Scientist: The target is the T6SS Transcription factor RovC-like DNA binding domain-containing protein from Alphaproteobacteria.

Target sequence: MRGSSCAGIPTIAATMTVCAARRPAGQALHCPIGAPPPHSGGCDFLLDPDRSANETAIFWRPEVVASVLMLEAAPAVFRMARRLEQLDLTHATLHAQPGGEGAIVIADPDGDHYLVAGAIDPAQPLAILLPLDDNFHIRTEAALRFQRRLFGRAAGPLPRALTLTPRHRLRLVRMVRALDGRSAGATYREIAGVLFDTPRQSAAEWKTSSIRAQTIRLVKDAQTMMHGGYLRLLAGR

Starting minibinder: MKYAKEMGEPIIKEVKKRLKSGKLSKEQLLFILAVVEIFMGVLQAVGYVESEEGKKIYEEMKKLAKEIQKKIKEAS

This is the structural model for those sequences.
Amino acid sequence: MRGSSCAGIPTIAATMTVCAARRPAGQALHCPIGAPPPHSGGCDFLLDPDRSANETAIFWRPEVVASVLMLEAAPAVFRMARRLEQLDLTHATLHAQPGGEGAIVIADPDGDHYLVAGAIDPAQPLAILLPLDDNFHIRTEAALRFQRRLFGRAAGPLPRALTLTPRHRLRLVRMVRALDGRSAGATYREIAGVLFDTPRQSAAEWKTSSIRAQTIRLVKDAQTMMHGGYLRLLAGR
Amino acid sequence: MKYAKEMGEPIIKEVKKRLKSGKLSKEQLLFILAVVEIFMGVLQAVGYVESEEGKKIYEEMKKLAKEIQKKIKEAS
Repeated sequence: MRGSSCAGIPTIAATMTVCAARRPAGQALHCPIGAPPPHSGGCDFLLDPDRSANETAIFWRPEVVASVLMLEAAPAVFRMARRLEQLDLTHATLHAQPGGEGAIVIADPDGDHYLVAGAIDPAQPLAILLPLDDNFHIRTEAALRFQRRLFGRAAGPLPRALTLTPRHRLRLVRMVRALDGRSAGATYREIAGVLFDTPRQSAAEWKTSSIRAQTIRLVKDAQTMMHGGYLRLLAGR
Repeated sequence: MKYAKEMGEPIIKEVKKRLKSGKLSKEQLLFILAVVEIFMGVLQAVGYVESEEGKKIYEEMKKLAKEIQKKIKEAS
């Protein structure tokens, strides 16, 4: 569904759609292999179980997730700055956000880049907005990795603070909700109905559903995290 | 019924232990800060901060985050 809520100024999502129409269509999802423990489901985590923009939006806000970069138009005097039309979006995925902003995931073998932007003319030079807040160091690290990617260099390894992506944060929320549901006697099917934005399924549809498999794995991973997984990560083990 | 509560106190205790025990690199401080901020977000997202218990845990984590931020600035 194409919304026409903005009179005269295209959103970043509409702008990115125009740019993508000039390139081969491709879904480039990168598995965040930085989740180290003995769980075996890391790659299917990237198949984005998120279908609700509302649940995703809280974890894409740069004031909540410091590693999410804010793209802005730079003043026109910076003629040598890269422009949105010059970005290699072959491995990019776009998500619409409430309020007309776009969320952009750019796949990278060294770890994905997460960005948000409002409406940007593709021909305008780009800047990254780095608020002078207490998270400035994290924002600077994320910005430098992205800048290296833009200039054809290896982005470099993710610092551990940047491996906690919006997608990972959402999974943690779902883990807590799933465990609360199990404590209250909810079935896996009931938990899936609450956590994933899917229509009701028949029993036959449920039994063969990838959502069933995802829910069972989510609960198992949540139990592991409760039994010290998070504390081991904090301690460096 | 409160898995968020069960996770919150151990995290607070471990962070306090790490901050008291000695020399943390800037990279370690950045990681610990990220974990604390993520868990604060989880407490908000699941609504636990609306309870008196959740609010106490959230405020304690907020204090720890500020302490860690100061240490990061000093390491710069």

The structures and binding outcomes here are computational estimates, and none has been measured.

Is this binder predicted to bind worse after I11V than it does at the start?

Colleague: Yes, worse, so the starting design remains the incumbent. Valine shortens a hydrophobic side chain in the binder's first helix. Neither version can be placed reliably on the target, so contacts cannot explain the difference.

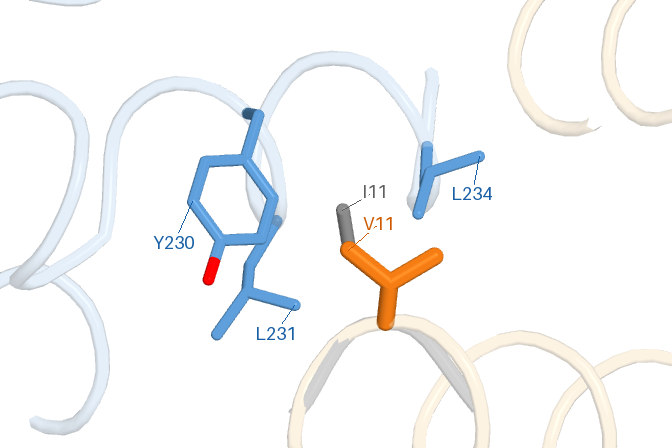
I11V near target Y230, L231 and L234, with the old binder laid onto the new pose, the old side chain gray, the new one orange and target residues blue. These views use one predicted model apiece and draw its polar contacts as dashes; a bond that most other predictions lack is treated as absent in the text.

Scientist: Which better describes Y3H+F31H: a stronger binder than the incumbent, or a weaker one?

Colleague: A stronger one, by prediction, and it becomes the incumbent. A credible pose appears. In the first helix, binder H3 rests against target L179, D180 and M226, hydrogen bonding to S183 and the L179 backbone. In the second, binder H31 touches target L234 and G236 and hydrogen bonds to the backbone of L233 and G236. Smaller, polar rings may suit these sites, though neither mutation can be credited alone.

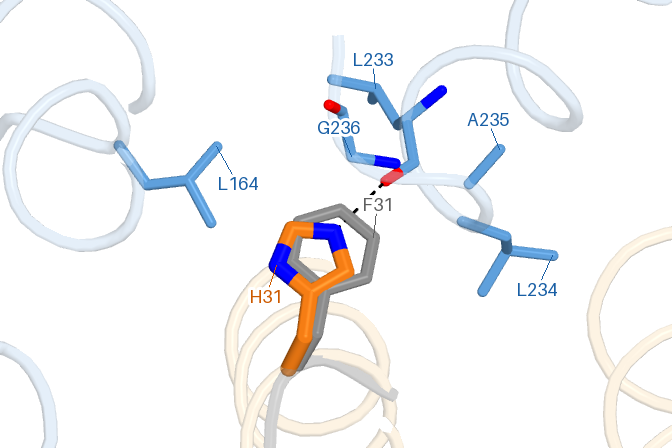
F31H near target L233, L234 and G236, with the old binder laid onto the new pose.

Scientist: Is the A45F candidate a stronger or weaker binder than the incumbent?

Colleague: Weaker, as modelled. Binder A45, in the second helix, sits against target V173, and with phenylalanine there is no longer a dependable pose. The ring probably needs more room than the site offers. Alanine stays.

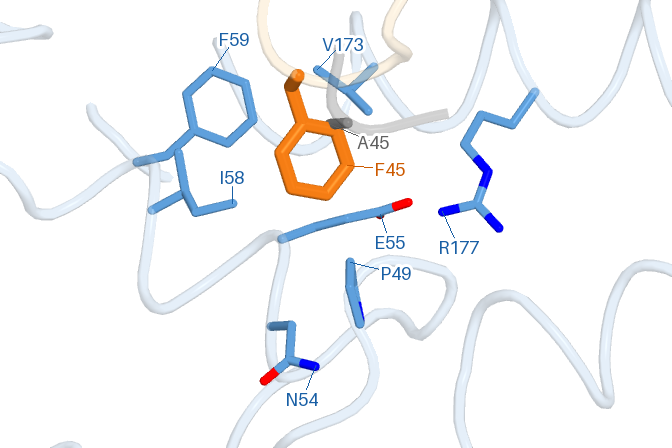
A45F with target I58, F59 and V173.

Scientist: What does V46W do to the strength of the complex?

Colleague: It is predicted to weaken it greatly. Binder V46 nestles against V173, V176 and R177 on a target helix, whereas the tryptophan version has no convincing placement. The bulky indole may keep the helices apart, and valine is retained.

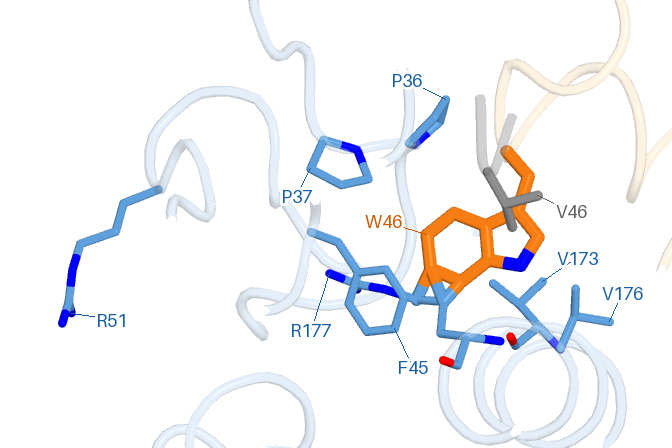
V46W with target V173, V176 and R177.

Scientist: Is the binder worse after H31N than the incumbent is?

Colleague: No, it is expected to bind better, and we carry it forward. Histidine hydrogen bonds to the target backbone at L233 and G236, while asparagine does so at L233 and L234. The pose shifts, and binder H3 gains hydrogen bonds to target D180 through its backbone and side chain. The compact amide may let the whole binder seat more favorably.

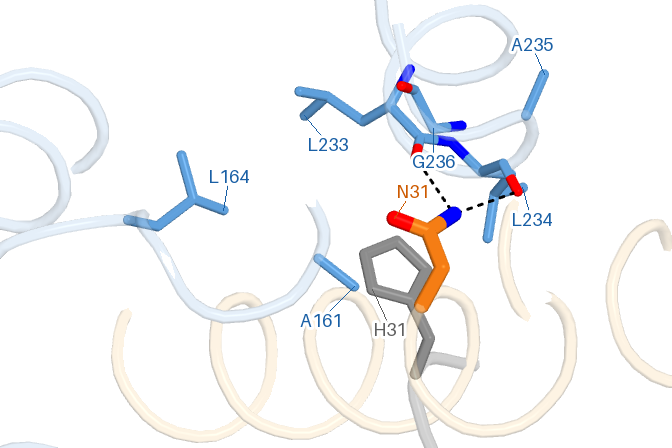
H31N with target L233, L234 and G236.

Scientist: Would you call A34F a stronger binder than the incumbent, or a weaker one?

Colleague: Neither; its computed binding is equivalent, so A34 stays. That second-helix alanine touches target A161, and phenylalanine also reaches I138 and L162. Binder A45, V46 and K66 pick up target I58, R177 and D134, respectively. There seems to be room for a ring here, but the added contacts bring no clear benefit.

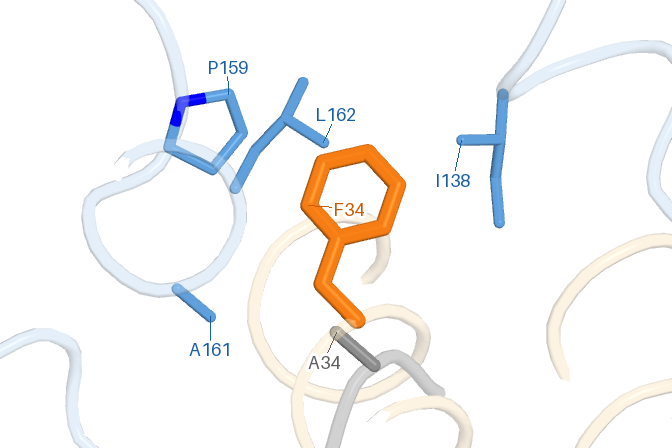
A34F with target I138, A161 and L162.

Scientist: Is E37L stronger or weaker than the incumbent?

Colleague: About on par in the predictions, and it is not adopted. Binder E37 only grazes target N135, and leucine grazes N135 and I138. The pose moves, bringing binder L30, N31 and A34 against target E141, P159 and L162, while binder I38 loses target L164. Those changes may offset one another.

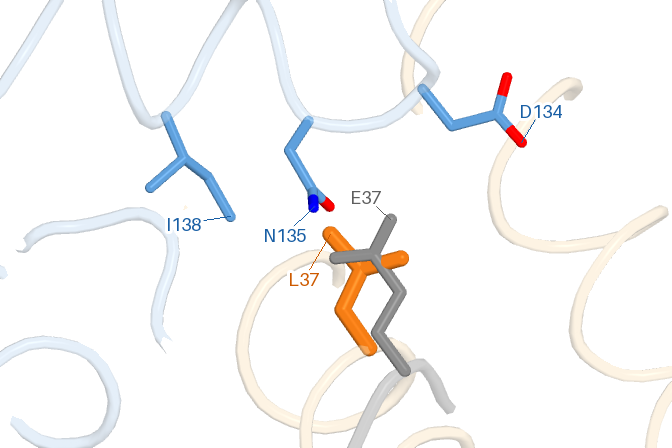
E37L with target D134, N135 and I138.

Scientist: What does M7L+N31V+V46Y do to the strength of the complex?

Colleague: It sharply weakens predicted binding, so the incumbent stands. Beforehand, binder M7 lies against target M225 and M226, binder N31 bonds to the target backbone, and binder V46 touches target V176. Afterward, the pose is uncertain. Valine cannot make asparagine's side-chain hydrogen bonds, and tyrosine may crowd position 46 as tryptophan seems to, but the individual effects are unresolved.

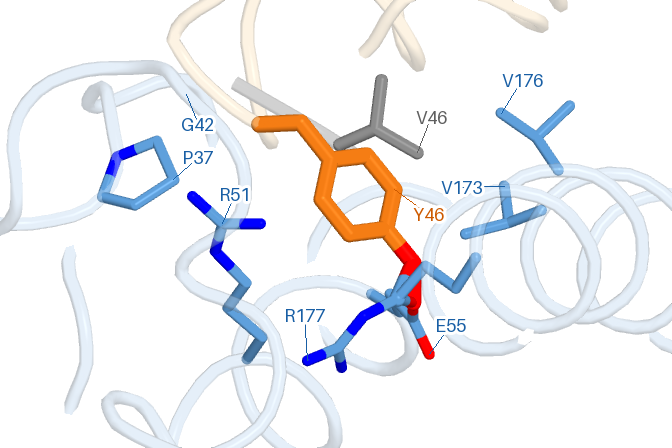
V46Y with target V173, V176 and R177.

Scientist: Does P10F+N31M bind worse than the incumbent?

Colleague: Yes, far worse by prediction, and it is dropped. Binder P10 in the first helix contacts target Y230, and binder N31 holds the backbone of target L233 and L234. The candidate has no trustworthy pose. Losing the amide at 31 is again a plausible cause, although the large ring at 10 could contribute.

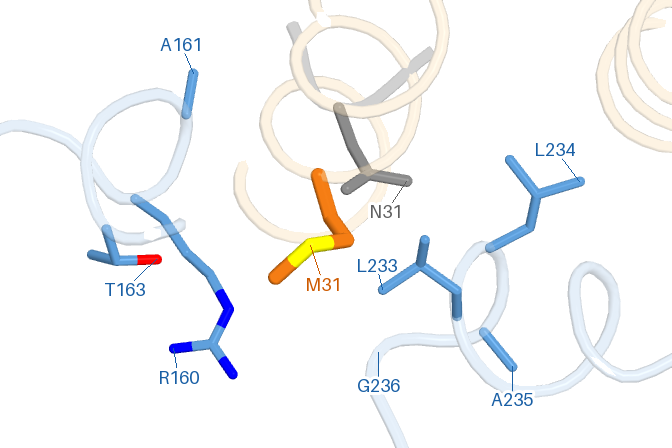
N31M with target R160, L233 and L234.

Scientist: Which describes K2R+M7E+L30F better, stronger than the incumbent or weaker?

Colleague: Weaker, as computed, so none of these is kept. In the incumbent, K2 brushes target D180 and S183, M7 meets target M225 and M226, and L30 meets target H137. The candidate cannot be positioned with confidence. A charged glutamate against methionines could be costly, but the other mutations may share the blame.

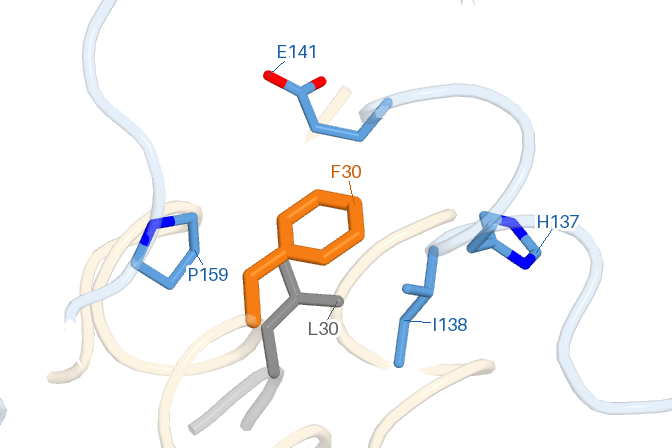
L30F with target H137, I138 and E141.

Scientist: Is F39S a stronger or weaker binder than the incumbent?

Colleague: Its predicted binding is weaker, so F39 stays. This second-helix phenylalanine leans on target L233, while serine makes no lasting contact with the target. A small polar group probably leaves that hydrophobic surface less well covered.

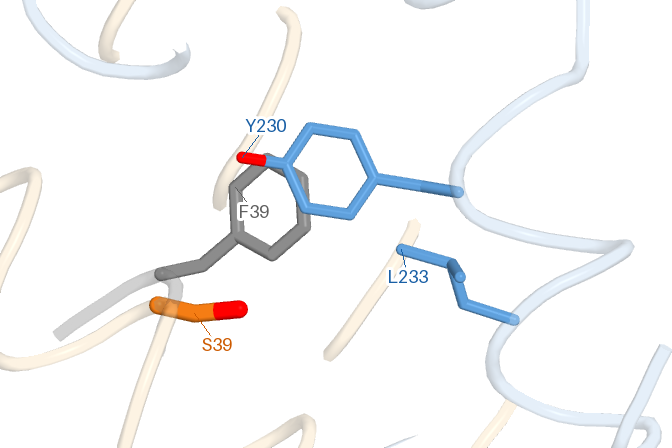
F39S with target Y230 and L233.

Scientist: How does M1H affect the strength of the complex?

Colleague: No notable change is predicted, and M1 remains. At the binder's N-terminal loop, a backbone hydrogen bond to target D180 gives way to a histidine hydrogen bond to target R51. Binder R18 also loses its bond to the target L234 backbone. The exchange appears roughly even.

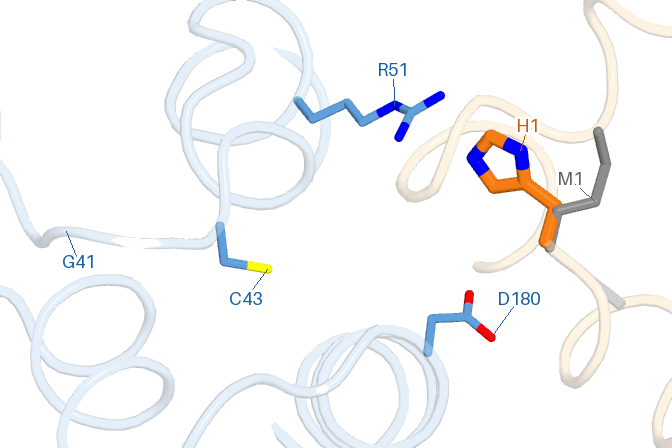
M1H with target R51 and D180.

Scientist: Is the binder worse than the incumbent after P10N?

Colleague: No, it is modelled as binding better and becomes the incumbent. Both residues lie against target Y230, and binder R18 loses its hydrogen bond to the target L234 backbone, so the contacts don't explain the gain. Proline lacks the backbone NH that helices use for hydrogen bonding, so replacing it may steady the first helix.

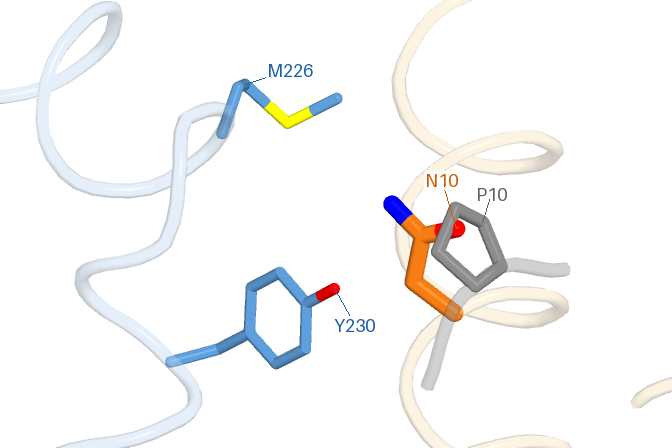
P10N with target M226 and Y230.

Scientist: Is I38M better described as stronger than the incumbent, or weaker?

Colleague: Stronger, according to the prediction, and it is carried forward. In the second helix, isoleucine contacts target A161, L164 and R169; methionine trades A161 for L172. Its longer, flexible chain may fit this largely hydrophobic patch better. Binder R18 also regains its bond to target L234, while binder V46 loses contact with target V176.

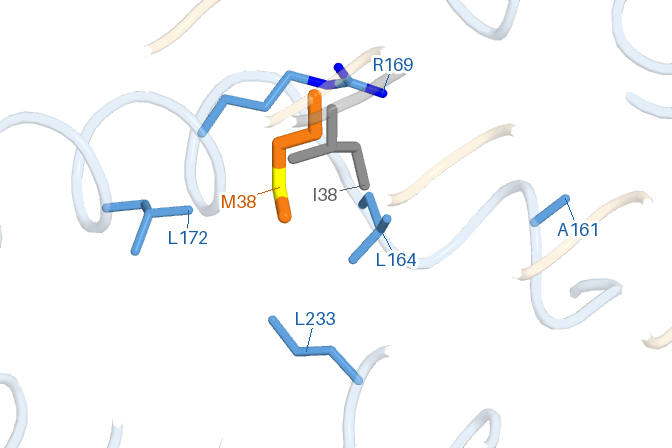
I38M with target A161, L164, R169 and L172.

Scientist: Is H3K+E37Q+V42L stronger or weaker than the incumbent?

Colleague: Much weaker, as predicted, and it is set aside. Lysine at binder position 3 keeps contact with target L179 and D180 and the backbone hydrogen bond, but loses histidine's side-chain bond to D180 and its contact with target M226. Binder Q37 hydrogen bonds to target N135, as E37 now does, though without the charge. Binder V42 touches target L172 and V173, whereas leucine keeps only V173. Any of these losses could matter.

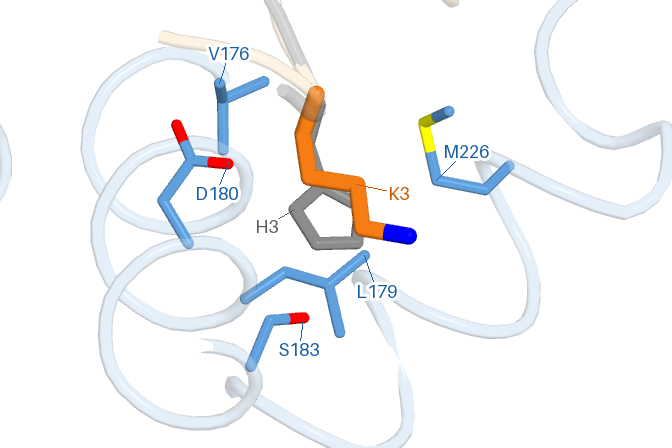
H3K with target L179, D180 and M226.

Scientist: What does H3Y+N10I+L33N do to the strength of the complex?

Colleague: It weakens the modelled complex, leaving the incumbent in place. Binder Y3 covers target L179, D180, S183 and M226 but lacks histidine's side-chain bond to D180. Binder I10 still meets target Y230, and binder N33 settles against target I138, which leucine only skims. As the pose shifts, binder K26 gains a salt bridge to target E141, while binder I11 and V15 lose target Y230 and L234. The missing histidine bond is a suspect again, though not an isolated one.

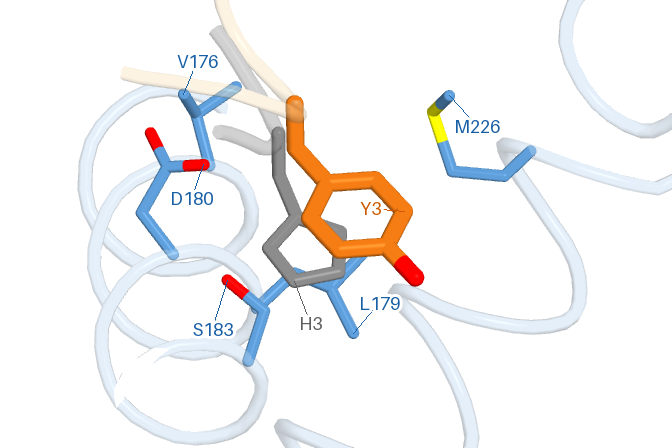
H3Y with target L179, D180, S183 and M226.

Scientist: Does the binder fare worse than the incumbent after M7L+Q69S+K73I?

Colleague: No, it is predicted to bind far better, and it takes over. Binder L7 keeps target M225 and M226 and adds Y230. In the third helix, binder S69 still touches target D134 but loses glutamine's hydrogen bond to N135. Binder I73 gives up lysine's salt bridge to target D134 and just brushes H137. Meanwhile, binder L33 closes onto target I138, and binder E37 gains contact with target V65 and a hydrogen bond to the A66 backbone. Better overall seating may outweigh the lost polar bonds, but no single mutation can take the credit.

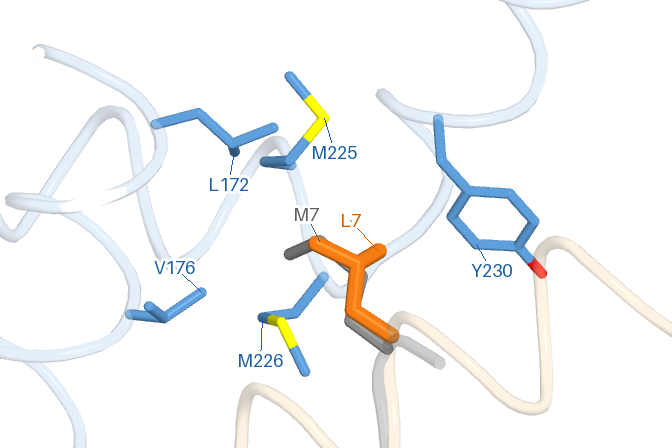
M7L with target M225, M226 and Y230.

Scientist: Which better describes S69H: a stronger binder than the incumbent, or a weaker one?

Colleague: A weaker one, by computation, so serine stays. Binder S69 fits against target D134, while histidine makes only glancing contact with D134 and N135. Binder F39 gains target L172, but binder L30 loses target H137, and binder E37 loses target V65 and A66. The ring may nudge this side of the binder away.

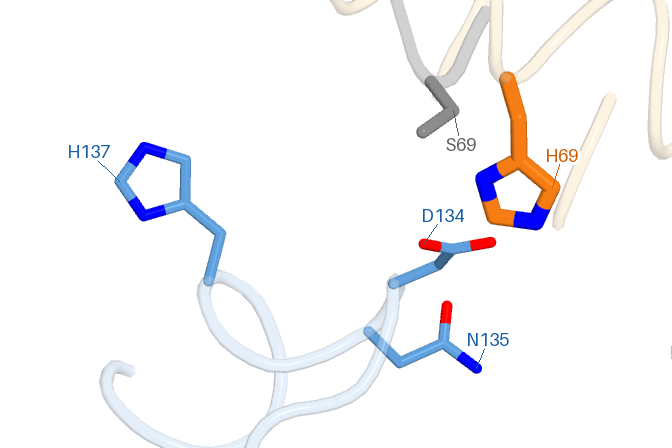
S69H with target D134, N135 and H137.

Scientist: Which design comes out best overall?

Colleague: The one carrying Y3H+M7L+P10N+F31N+I38M+Q69S+K73I relative to the start. It has a confidently modelled interface and is predicted to bind far better than the starting design.

Final sequence: MKHAKELGENIIKEVKKRLKSGKLSKEQLLNILAVVEMFMGVLQAVGYVESEEGKKIYEEMKKLAKEISKKIIEAS

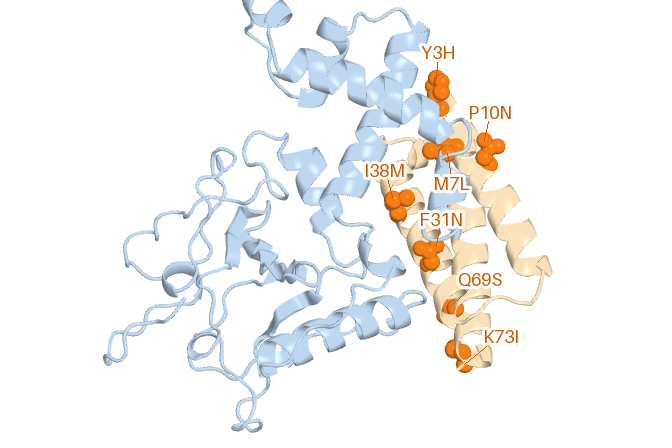
The whole final complex, with the target pale blue, the binder pale orange and side chains that differ from the start as orange spheres.

Scientist: What does this target want from a binder?

Colleague: The predictions favor well-placed hydrogen bonds flanking a close hydrophobic fit. The polar anchors are binder histidine 3, bonded to target D180, and asparagine 31, bonded to the backbone of target L233 and L234. Along the first helix, the favored design puts leucine 7 against target M225, M226 and Y230, and prefers asparagine to proline at 10.

On the second helix, they favor flexible methionine at 38 against target L164, R169 and L172, phenylalanine over serine at 39, and small hydrophobic residues at 42, 45 and 46 along the target helix bearing V173 and R177. Binder E37 ends up in a salt bridge with target R169. On the third helix, serine suits position 69, beside target D134, better than histidine does, although the gain from L7, S69 and I73 is known only as a group.

They disfavor large aromatics at binder 45 and 46. Hydrophobic replacements for N31, lysine or tyrosine at 3, and glutamate at 7 also look risky, though that evidence comes from combined mutations. Extra contact alone, as with phenylalanine at 34, need not improve predicted binding.